Designing a minibinder against TraP

A tryptophan, with its broad ring and hydrogen-bond donor, sits on a strand of the bacterial protein TraP, in a site that also offers leucines, lysines and backbone edges. Here an 86-residue helical minibinder is edited against that site. Every structure and effect described comes from a computed prediction of the interface, not from measurement.

Target sequence: MSGPTMAPVDGRRELKPEGHELLLIANESRLLDKVVNGAWQSNYIGSRGGLPKGLYDLTGAERPGKTGATKSFEGNVLHVDKKHVYQLQSNDKGKSNMVRHDLSLYKSPPDIGSMTKVDYVRGAGQVVGREQTLER

Starting binder: MRREREEERRALIAAVAGEMSYARRTSSLSPRQIADNLIDILVDQGVSEREFRRILRDHGFPNERALLRQFGEEQRRERRKAAAAQ

Here is the predicted structure of the unmutated complex.
Amino acid sequence: MSGPTMAPVDGRRELKPEGHELLLIANESRLLDKVVNGAWQSNYIGSRGGLPKGLYDLTGAERPGKTGATKSFEGNVLHVDKKHVYQLQSNDKGKSNMVRHDLSLYKSPPDIGSMTKVDYVRGAGQVVGREQTLER
Amino acid sequence: MRREREEERRALIAAVAGEMSYARRTSSLSPRQIADNLIDILVDQGVSEREFRRILRDHGFPNERALLRQFGEEQRRERRKAAAAQ
Repeated sequence: MSGPTMAPVDGRRELKPEGHELLLIANESRLLDKVVNGAWQSNYIGSRGGLPKGLYDLTGAERPGKTGATKSFEGNVLHVDKKHVYQLQSNDKGKSNMVRHDLSLYKSPPDIGSMTKVDYVRGAGQVVGREQTLER
Repeated sequence: MRREREEERRALIAAVAGEMSYARRTSSLSPRQIADNLIDILVDQGVSEREFRRILRDHGFPNERALLRQFGEEQRRERRKAAAAQ
């Protein structure tokens, strides 16, 4: 069960594997929830900064490099850790999806809230330019 | 499409309610903080009081009356914030 949100409440909602991470954006805050020693821990990691409120499954994010995708992903950066950049992809159909990119694709860690576009060809990703086309 | 967006909204709402309810039992957040976060997200998604009541029943949240009151307060607060930003 992957996507921008967690799976529906059913037989699996009460426990996630050790190390499972969620990003909670609510009450003008970004909180990182992680399963540590069999229990959820919640840590404040910054202000909301205009990002869309929600509960985002970081561990369950789509992984184009792993799936071998040939596809373009565009959207705001919601979270960055030591190895990955997490993007909330929006397409022209209004669908949202959490996508994880290797941090190594970037020259430097992108800012939280910035727009990023990553093109994949059979799982090989390349960050596309900087934003500049929507002036005027 | 309208249908796809509404399905995603519904799934998000269900996932948020479920995770917040579950996290309440095993989280460092207090029950009040969990309720506040849940309500904040649901109001942002345009959830009606009727929908919220259904969510509370479907996910077995206790204290329905108090949560409904809090939800209404948050709806009013969000409307005031939006008006002030205009």

Each trial makes one or more replacements in the current lead, initially the starting binder, and is compared with it.

Q: Binder Ser27, in a loop, grazes target Trp40 and Ser42, while Asp36 on helix 2 brushes target Asn27. What do S27W and D36T do together?

A: The variant ranks worse and has no reliable pose. A bulky ring may crowd the loop, or threonine may suit the helix poorly, but the two effects cannot be separated.

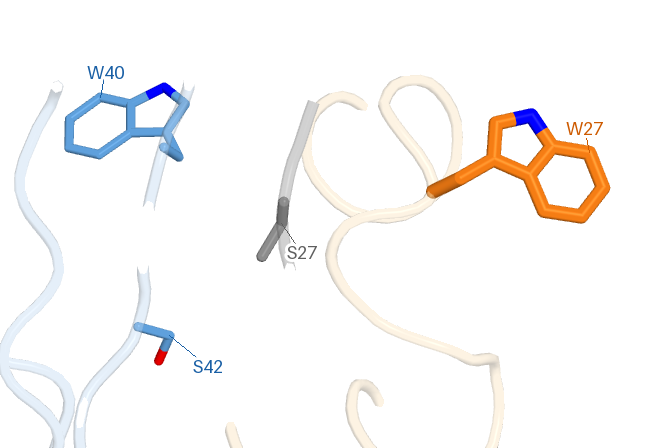
S27W laid onto the earlier pose near target Trp40 and Ser42, with the old side chain gray, the new one orange and target residues blue. Throughout, dashed lines are the polar contacts of just the one model drawn; the discussion ignores those that don't recur across predictions.

Q: Glu8 on binder helix 1 rests against target Lys95 and hydrogen-bonds to the Ser96 backbone. How does E8K fare?

A: The predicted effect is negative, and the binder's placement becomes uncertain. Lysine cannot accept a hydrogen bond as glutamate does, and it probably repels target Lys95.

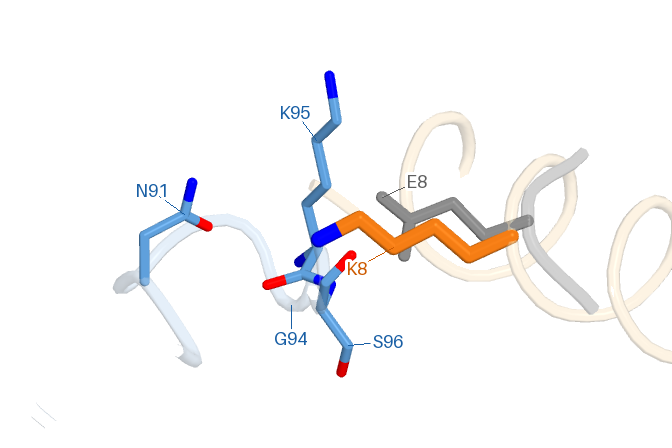
E8K laid onto the earlier pose near target Gly94, Lys95 and Ser96.

Q: Asp40 on binder helix 2 forms a salt bridge with target Lys53 and a hydrogen bond to the Asn27 backbone. What follows from D40N?

A: It is expected to be a weaker binder, and no dependable pose emerges. Asparagine keeps the size but drops the charge, which suggests that the salt bridge matters.

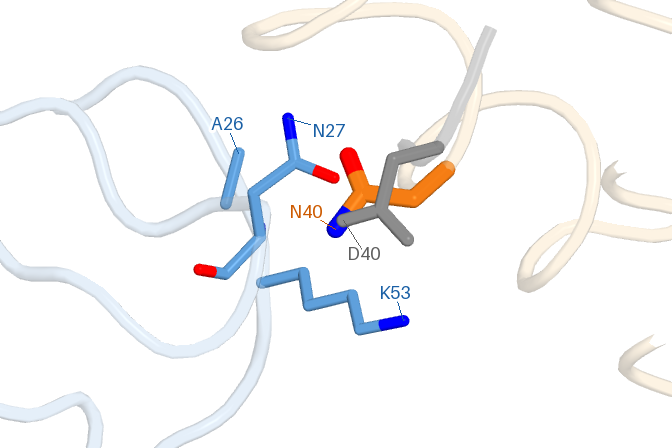
D40N laid onto the earlier pose near target Ala26, Asn27 and Lys53.

Q: His59 on binder helix 3 leans on target Val9. What happens with H59Y?

A: This design ranks better and becomes the current lead. Tyr59 lies against target Ala7 and Pro8, although binder Tyr22 loses contact with target Arg13. Aromatic rings often pair well with proline, which may explain the gain.

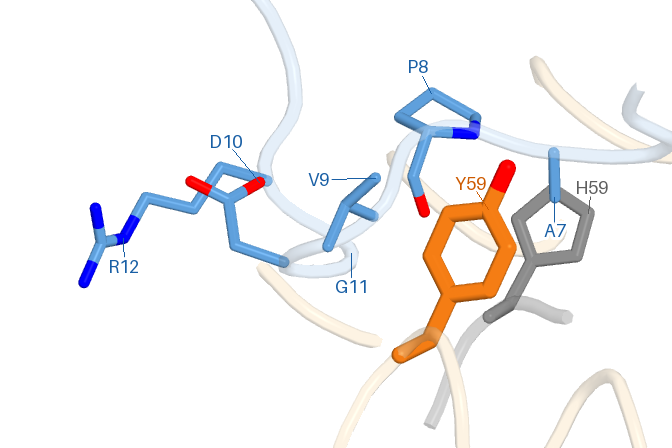
H59Y beside target Ala7, Pro8 and Val9.

Q: On binder helix 1, Glu4 makes a salt bridge with target Lys95, and Glu19 touches target Leu55 near the like-charged Asp33. Binder loop residue Leu29 meets target Ser42. What comes of E4A, E19T and L29G?

A: The set is computed to be strongly unfavorable, with no trustworthy pose. All three side chains shrink, so lost pairing and packing may outweigh any relief of repulsion.

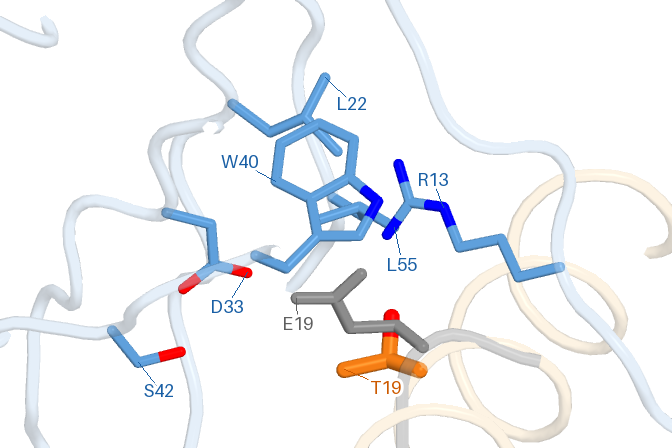
E19T laid onto the earlier pose near target Asp33, Trp40 and Leu55.

Q: Binder Asp40 still pairs with target Lys53 and bonds to Asn27. How does D40R compare?

A: It ranks far worse and cannot be placed with confidence. A long, positive side chain probably turns attraction to target Lys53 into repulsion.

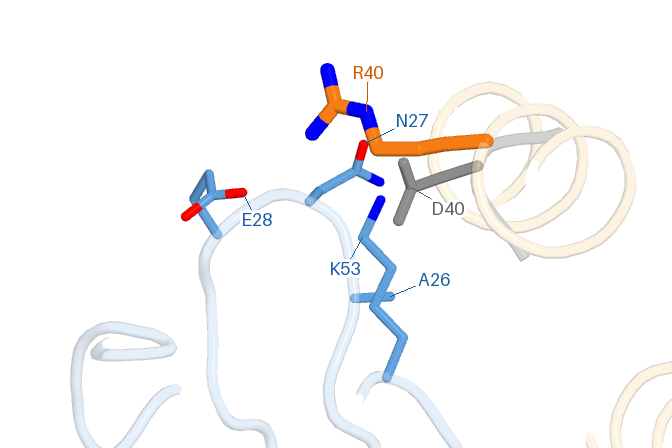
D40R laid onto the earlier pose near target Asn27, Glu28 and Lys53.

Q: D40I puts a branched hydrocarbon at that same position, while E51D shortens a helix 3 residue with no lasting target contact. What is the result?

A: A much weaker binder is expected, again without a clear pose. The loss of binder Asp40 is the likelier cause, given the other replacements there, though E51D may contribute.

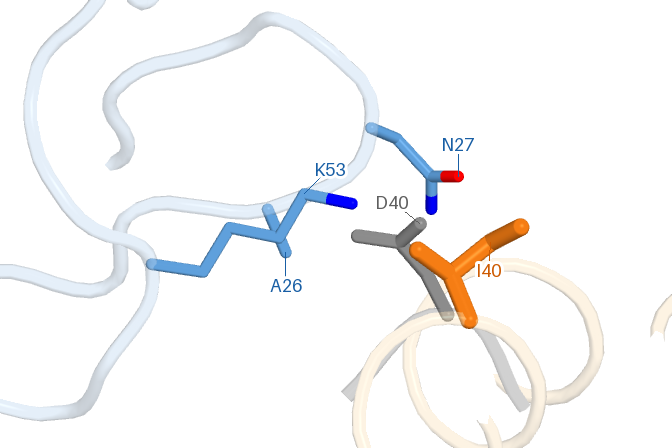
D40I laid onto the earlier pose near target Ala26, Asn27 and Lys53.

Q: Binder Glu4 pairs with target Lys95, and Ile41 on helix 2 sits against target Ala26 and Gly54. What do E4Y and I41L bring?

A: The predicted effect is strongly negative, and the binder shifts. Leu41 keeps both partners and adds target Lys53, but Tyr4 has no salt bridge and only skims Lys53. Binder Glu8 leaves target Lys95, and binder Leu12 leaves target Gly54 and Leu55. Either replacement could be loosening helix 1 from the target.

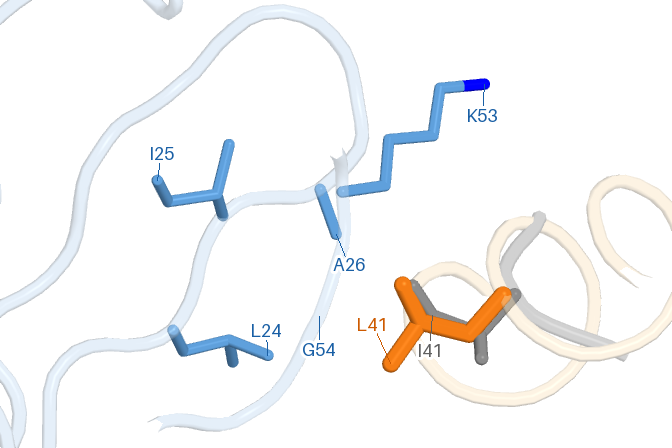
I41L among target Ala26, Lys53 and Gly54.

Q: Binder Asp44 on helix 2 touches target Lys53, Glu4 pairs with target Lys95, and Arg54 on helix 3 has no regular target partner. How do E4Q, D44Q and R54M turn out?

A: The variant ranks far worse, with its pose unresolved. Neutralizing two acids that face lysines plausibly costs attraction, but no single replacement can be blamed.

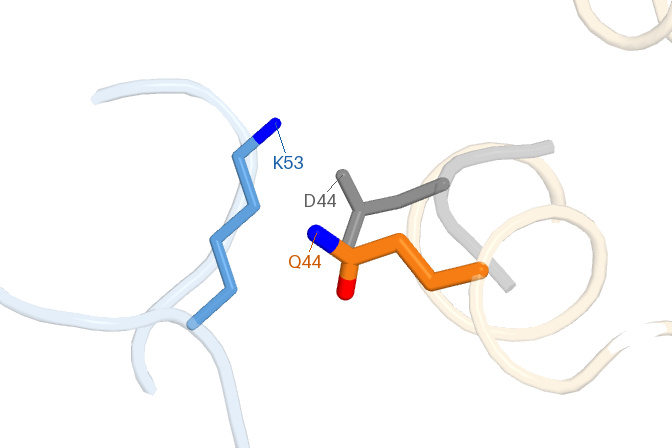
D44Q beside target Lys53.

Q: Asn37 on binder helix 2 contacts target Leu24 and hydrogen-bonds to Asn27. What does N37P do?

A: It is computed to be unfavorable. Pro37 keeps the Leu24 contact without the hydrogen bond, and binder Glu8 slips off target Lys95. Proline lacks a backbone NH and may distort the helix.

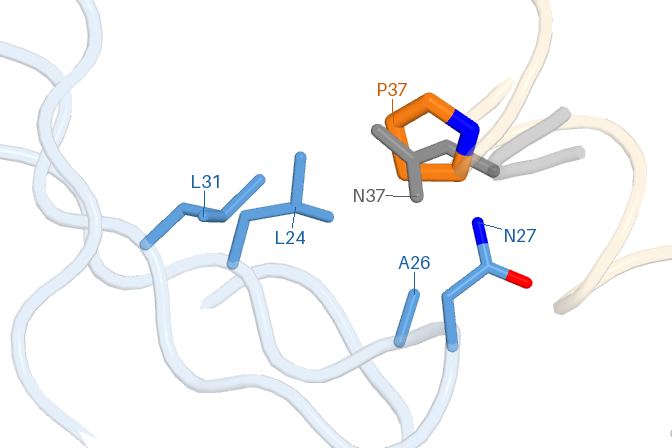
N37P near target Leu24, Ala26 and Asn27.

Q: Tyr22 on binder helix 1 lies against target Leu15 and Trp40, and binder loop residue Thr26 now only brushes Trp40. What about Y22E with T26G?

A: The predicted effect is positive, so both join Tyr59 in the current lead. Glu22 lightly touches target Arg13, Leu15 and Trp40, Gly26 grazes target Ala39 and Trp40, and binder Ile41 gains target Leu24. These faint contacts explain little, though an acid near arginine or a more pliable loop may help.

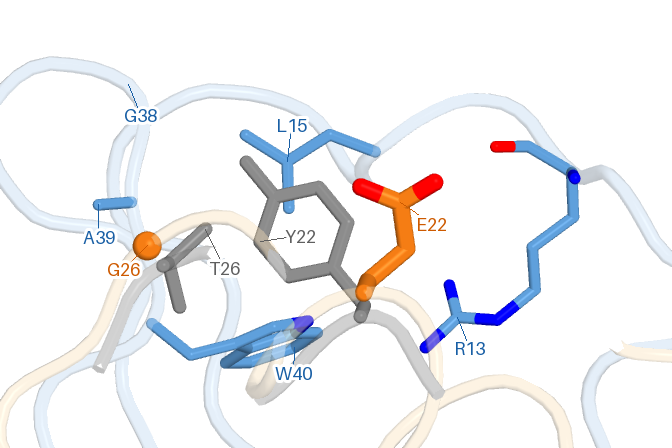
Y22E and T26G near target Arg13, Leu15, Ala39 and Trp40.

Q: Binder Glu19 now touches target Trp40 and the like-charged Asp33. Arg24 on helix 1 has no persistent target contact, and Asp58 on helix 3 skims target Arg12. Where do E19H, R24F and D58N lead?

A: This is expected to be a stronger binder, and all three enter the current lead. His19 hydrogen-bonds to target Asp33 and nestles among Leu22, Trp40 and Leu55. Phe24 finds no steady partner, and Asn58 just reaches target Met6 and Ala7. Among other shifts, binder Glu22 bonds to target Trp40 and binder Met20 meets target Leu24, while binder Leu12 and Ile41 lose some packing. Trading repulsion for a hydrogen bond is a plausible reason, but His19 is never tested alone.

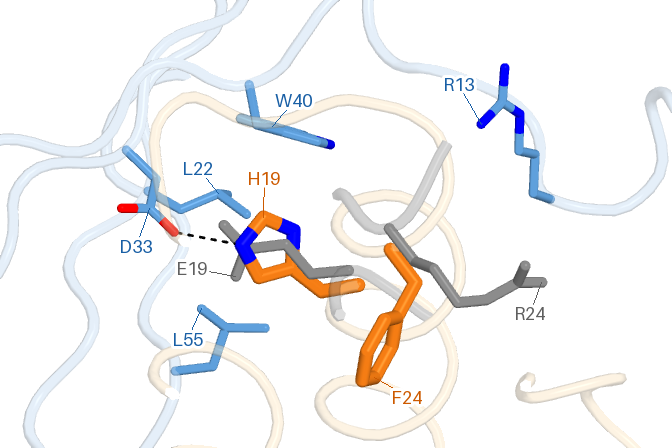
E19H and R24F with target Leu22, Asp33, Trp40 and Leu55.

Q: Binder loop residue Ser28 bonds to the backbone of target Trp40 and Ser42 and touches Gln41. Ala23 on helix 1 grazes target Trp40, and Asn58 brushes target Met6 and Ala7. What do A23M, S28T and N58D change?

A: The ranking is about the same, and the current lead stays. Thr28 preserves serine's contacts, probably because it keeps a hydroxyl. Binder Met23 and Ser27 settle against target Trp40 with no evident net benefit, and Asp58 skims target Pro8 and Val9.

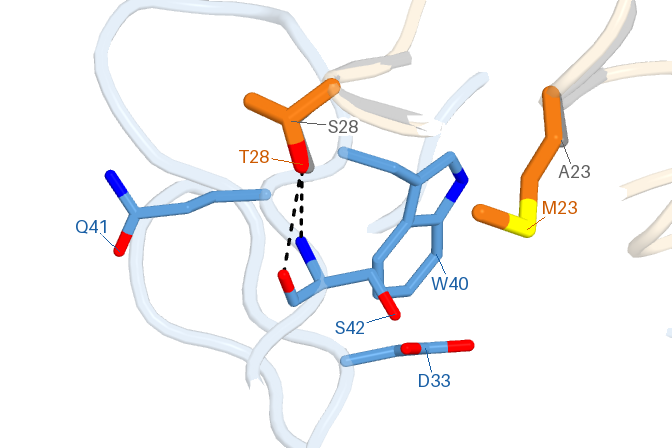
S28T and A23M near target Trp40, Gln41 and Ser42.

Q: Binder Asn37 touches target Leu24 and Ala26 and bonds to Asn27. How does N37F fare?

A: The predicted effect is neutral, so it is not kept. Phe37 spreads across target Leu24, Ala26, Asn27, Ser29 and Leu31, but binder positions 36 and 37 lose their hydrogen bonds to Asn27, and binder Met20 leaves Leu24. Wider packing seems to offset these losses.

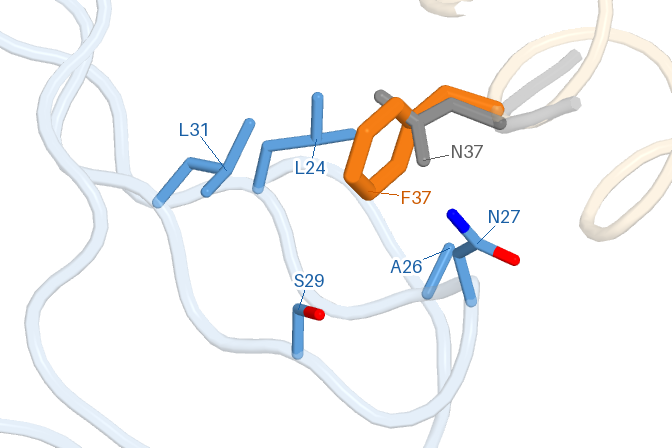
N37F among target Leu24, Asn27, Ser29 and Leu31.

Q: Binder Tyr59 has by now no steady target contact, while Asn37 retains its bond to target Asn27. What if Y59R accompanies N37F?

A: The pair ranks about level with the current lead, which stands. Phe37 covers the same patch, and Arg59 forms a salt bridge with target Glu14. Binder Glu22 moves its hydrogen bond from target Trp40 to the Glu14 backbone, and binder Asp36 and Asp40 lose contacts with target Asn27, so gains and losses may cancel.

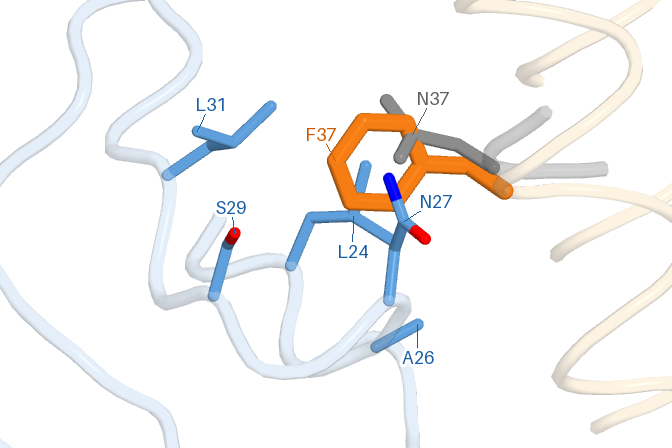
N37F near target Leu24, Ala26, Asn27 and Leu31.

Q: Binder Glu4 now rests on target Lys93, Glu22 touches target Arg13 and Leu15 and bonds to Trp40, and Ser28 holds the target strand from Trp40 to Ser42. What results from E4G, E22W and S28F?

A: The combination is computed to be highly unfavorable and yields no reliable pose. Two large rings may crowd the strand and remove side-chain hydrogen bonds, while glycine may weaken helix 1. Their separate shares are unknown.

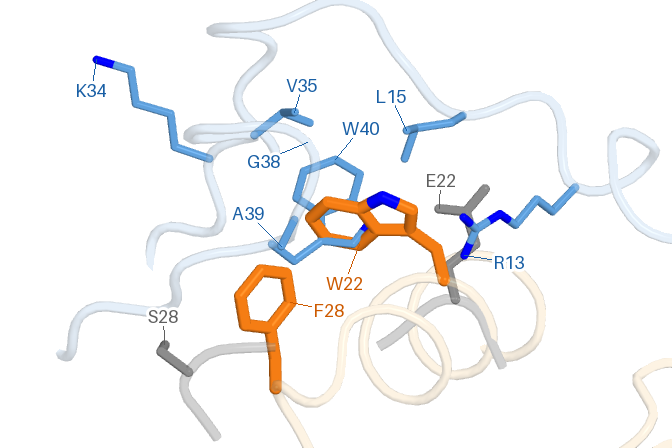
E22W and S28F laid onto the earlier pose near target Arg13, Leu15 and Trp40.

The best design overall carries E19H, Y22E, R24F, T26G, D58N and H59Y. It ranks far better than the start, and its interface is predicted with confidence.

Final binder: MRREREEERRALIAAVAGHMSEAFRGSSLSPRQIADNLIDILVDQGVSEREFRRILRNYGFPNERALLRQFGEEQRRERRKAAAAQ

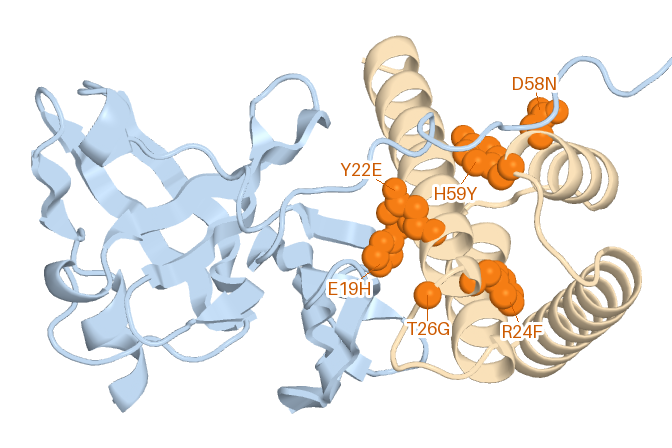
The whole final complex, with the target pale blue, the binder pale orange and side chains that differ from the start as orange spheres.

The predictions favor acidic binder residues facing the target's lysines. The clearest cases are Asp40, beside target Lys53 and Asn27, and Glu8, beside target Lys95 and Ser96. Binder Glu4 and Asp44 fit the pattern, although they change only in combinations.

Around target Trp40, the favored binder has His19 bonding to target Asp33, Glu22 near target Arg13, and a loop whose Gly26 and Ser28 pair with the target backbone. Threonine appears acceptable at position 28. Nonpolar binder residues Leu12, Val16, Met20 and Ile41 cover target Leu24, Ala26, Gly54 and Leu55, and binder position 37 accepts either asparagine's hydrogen bond or phenylalanine's packing. Tyr59 helps when introduced, but neither it nor Phe24 has a steady target contact in the final model.

The predictions argue against removing or reversing the charges that face lysines and against proline at binder position 37. Less certainly, they also disfavor large rings at binder loop positions 27 and 28.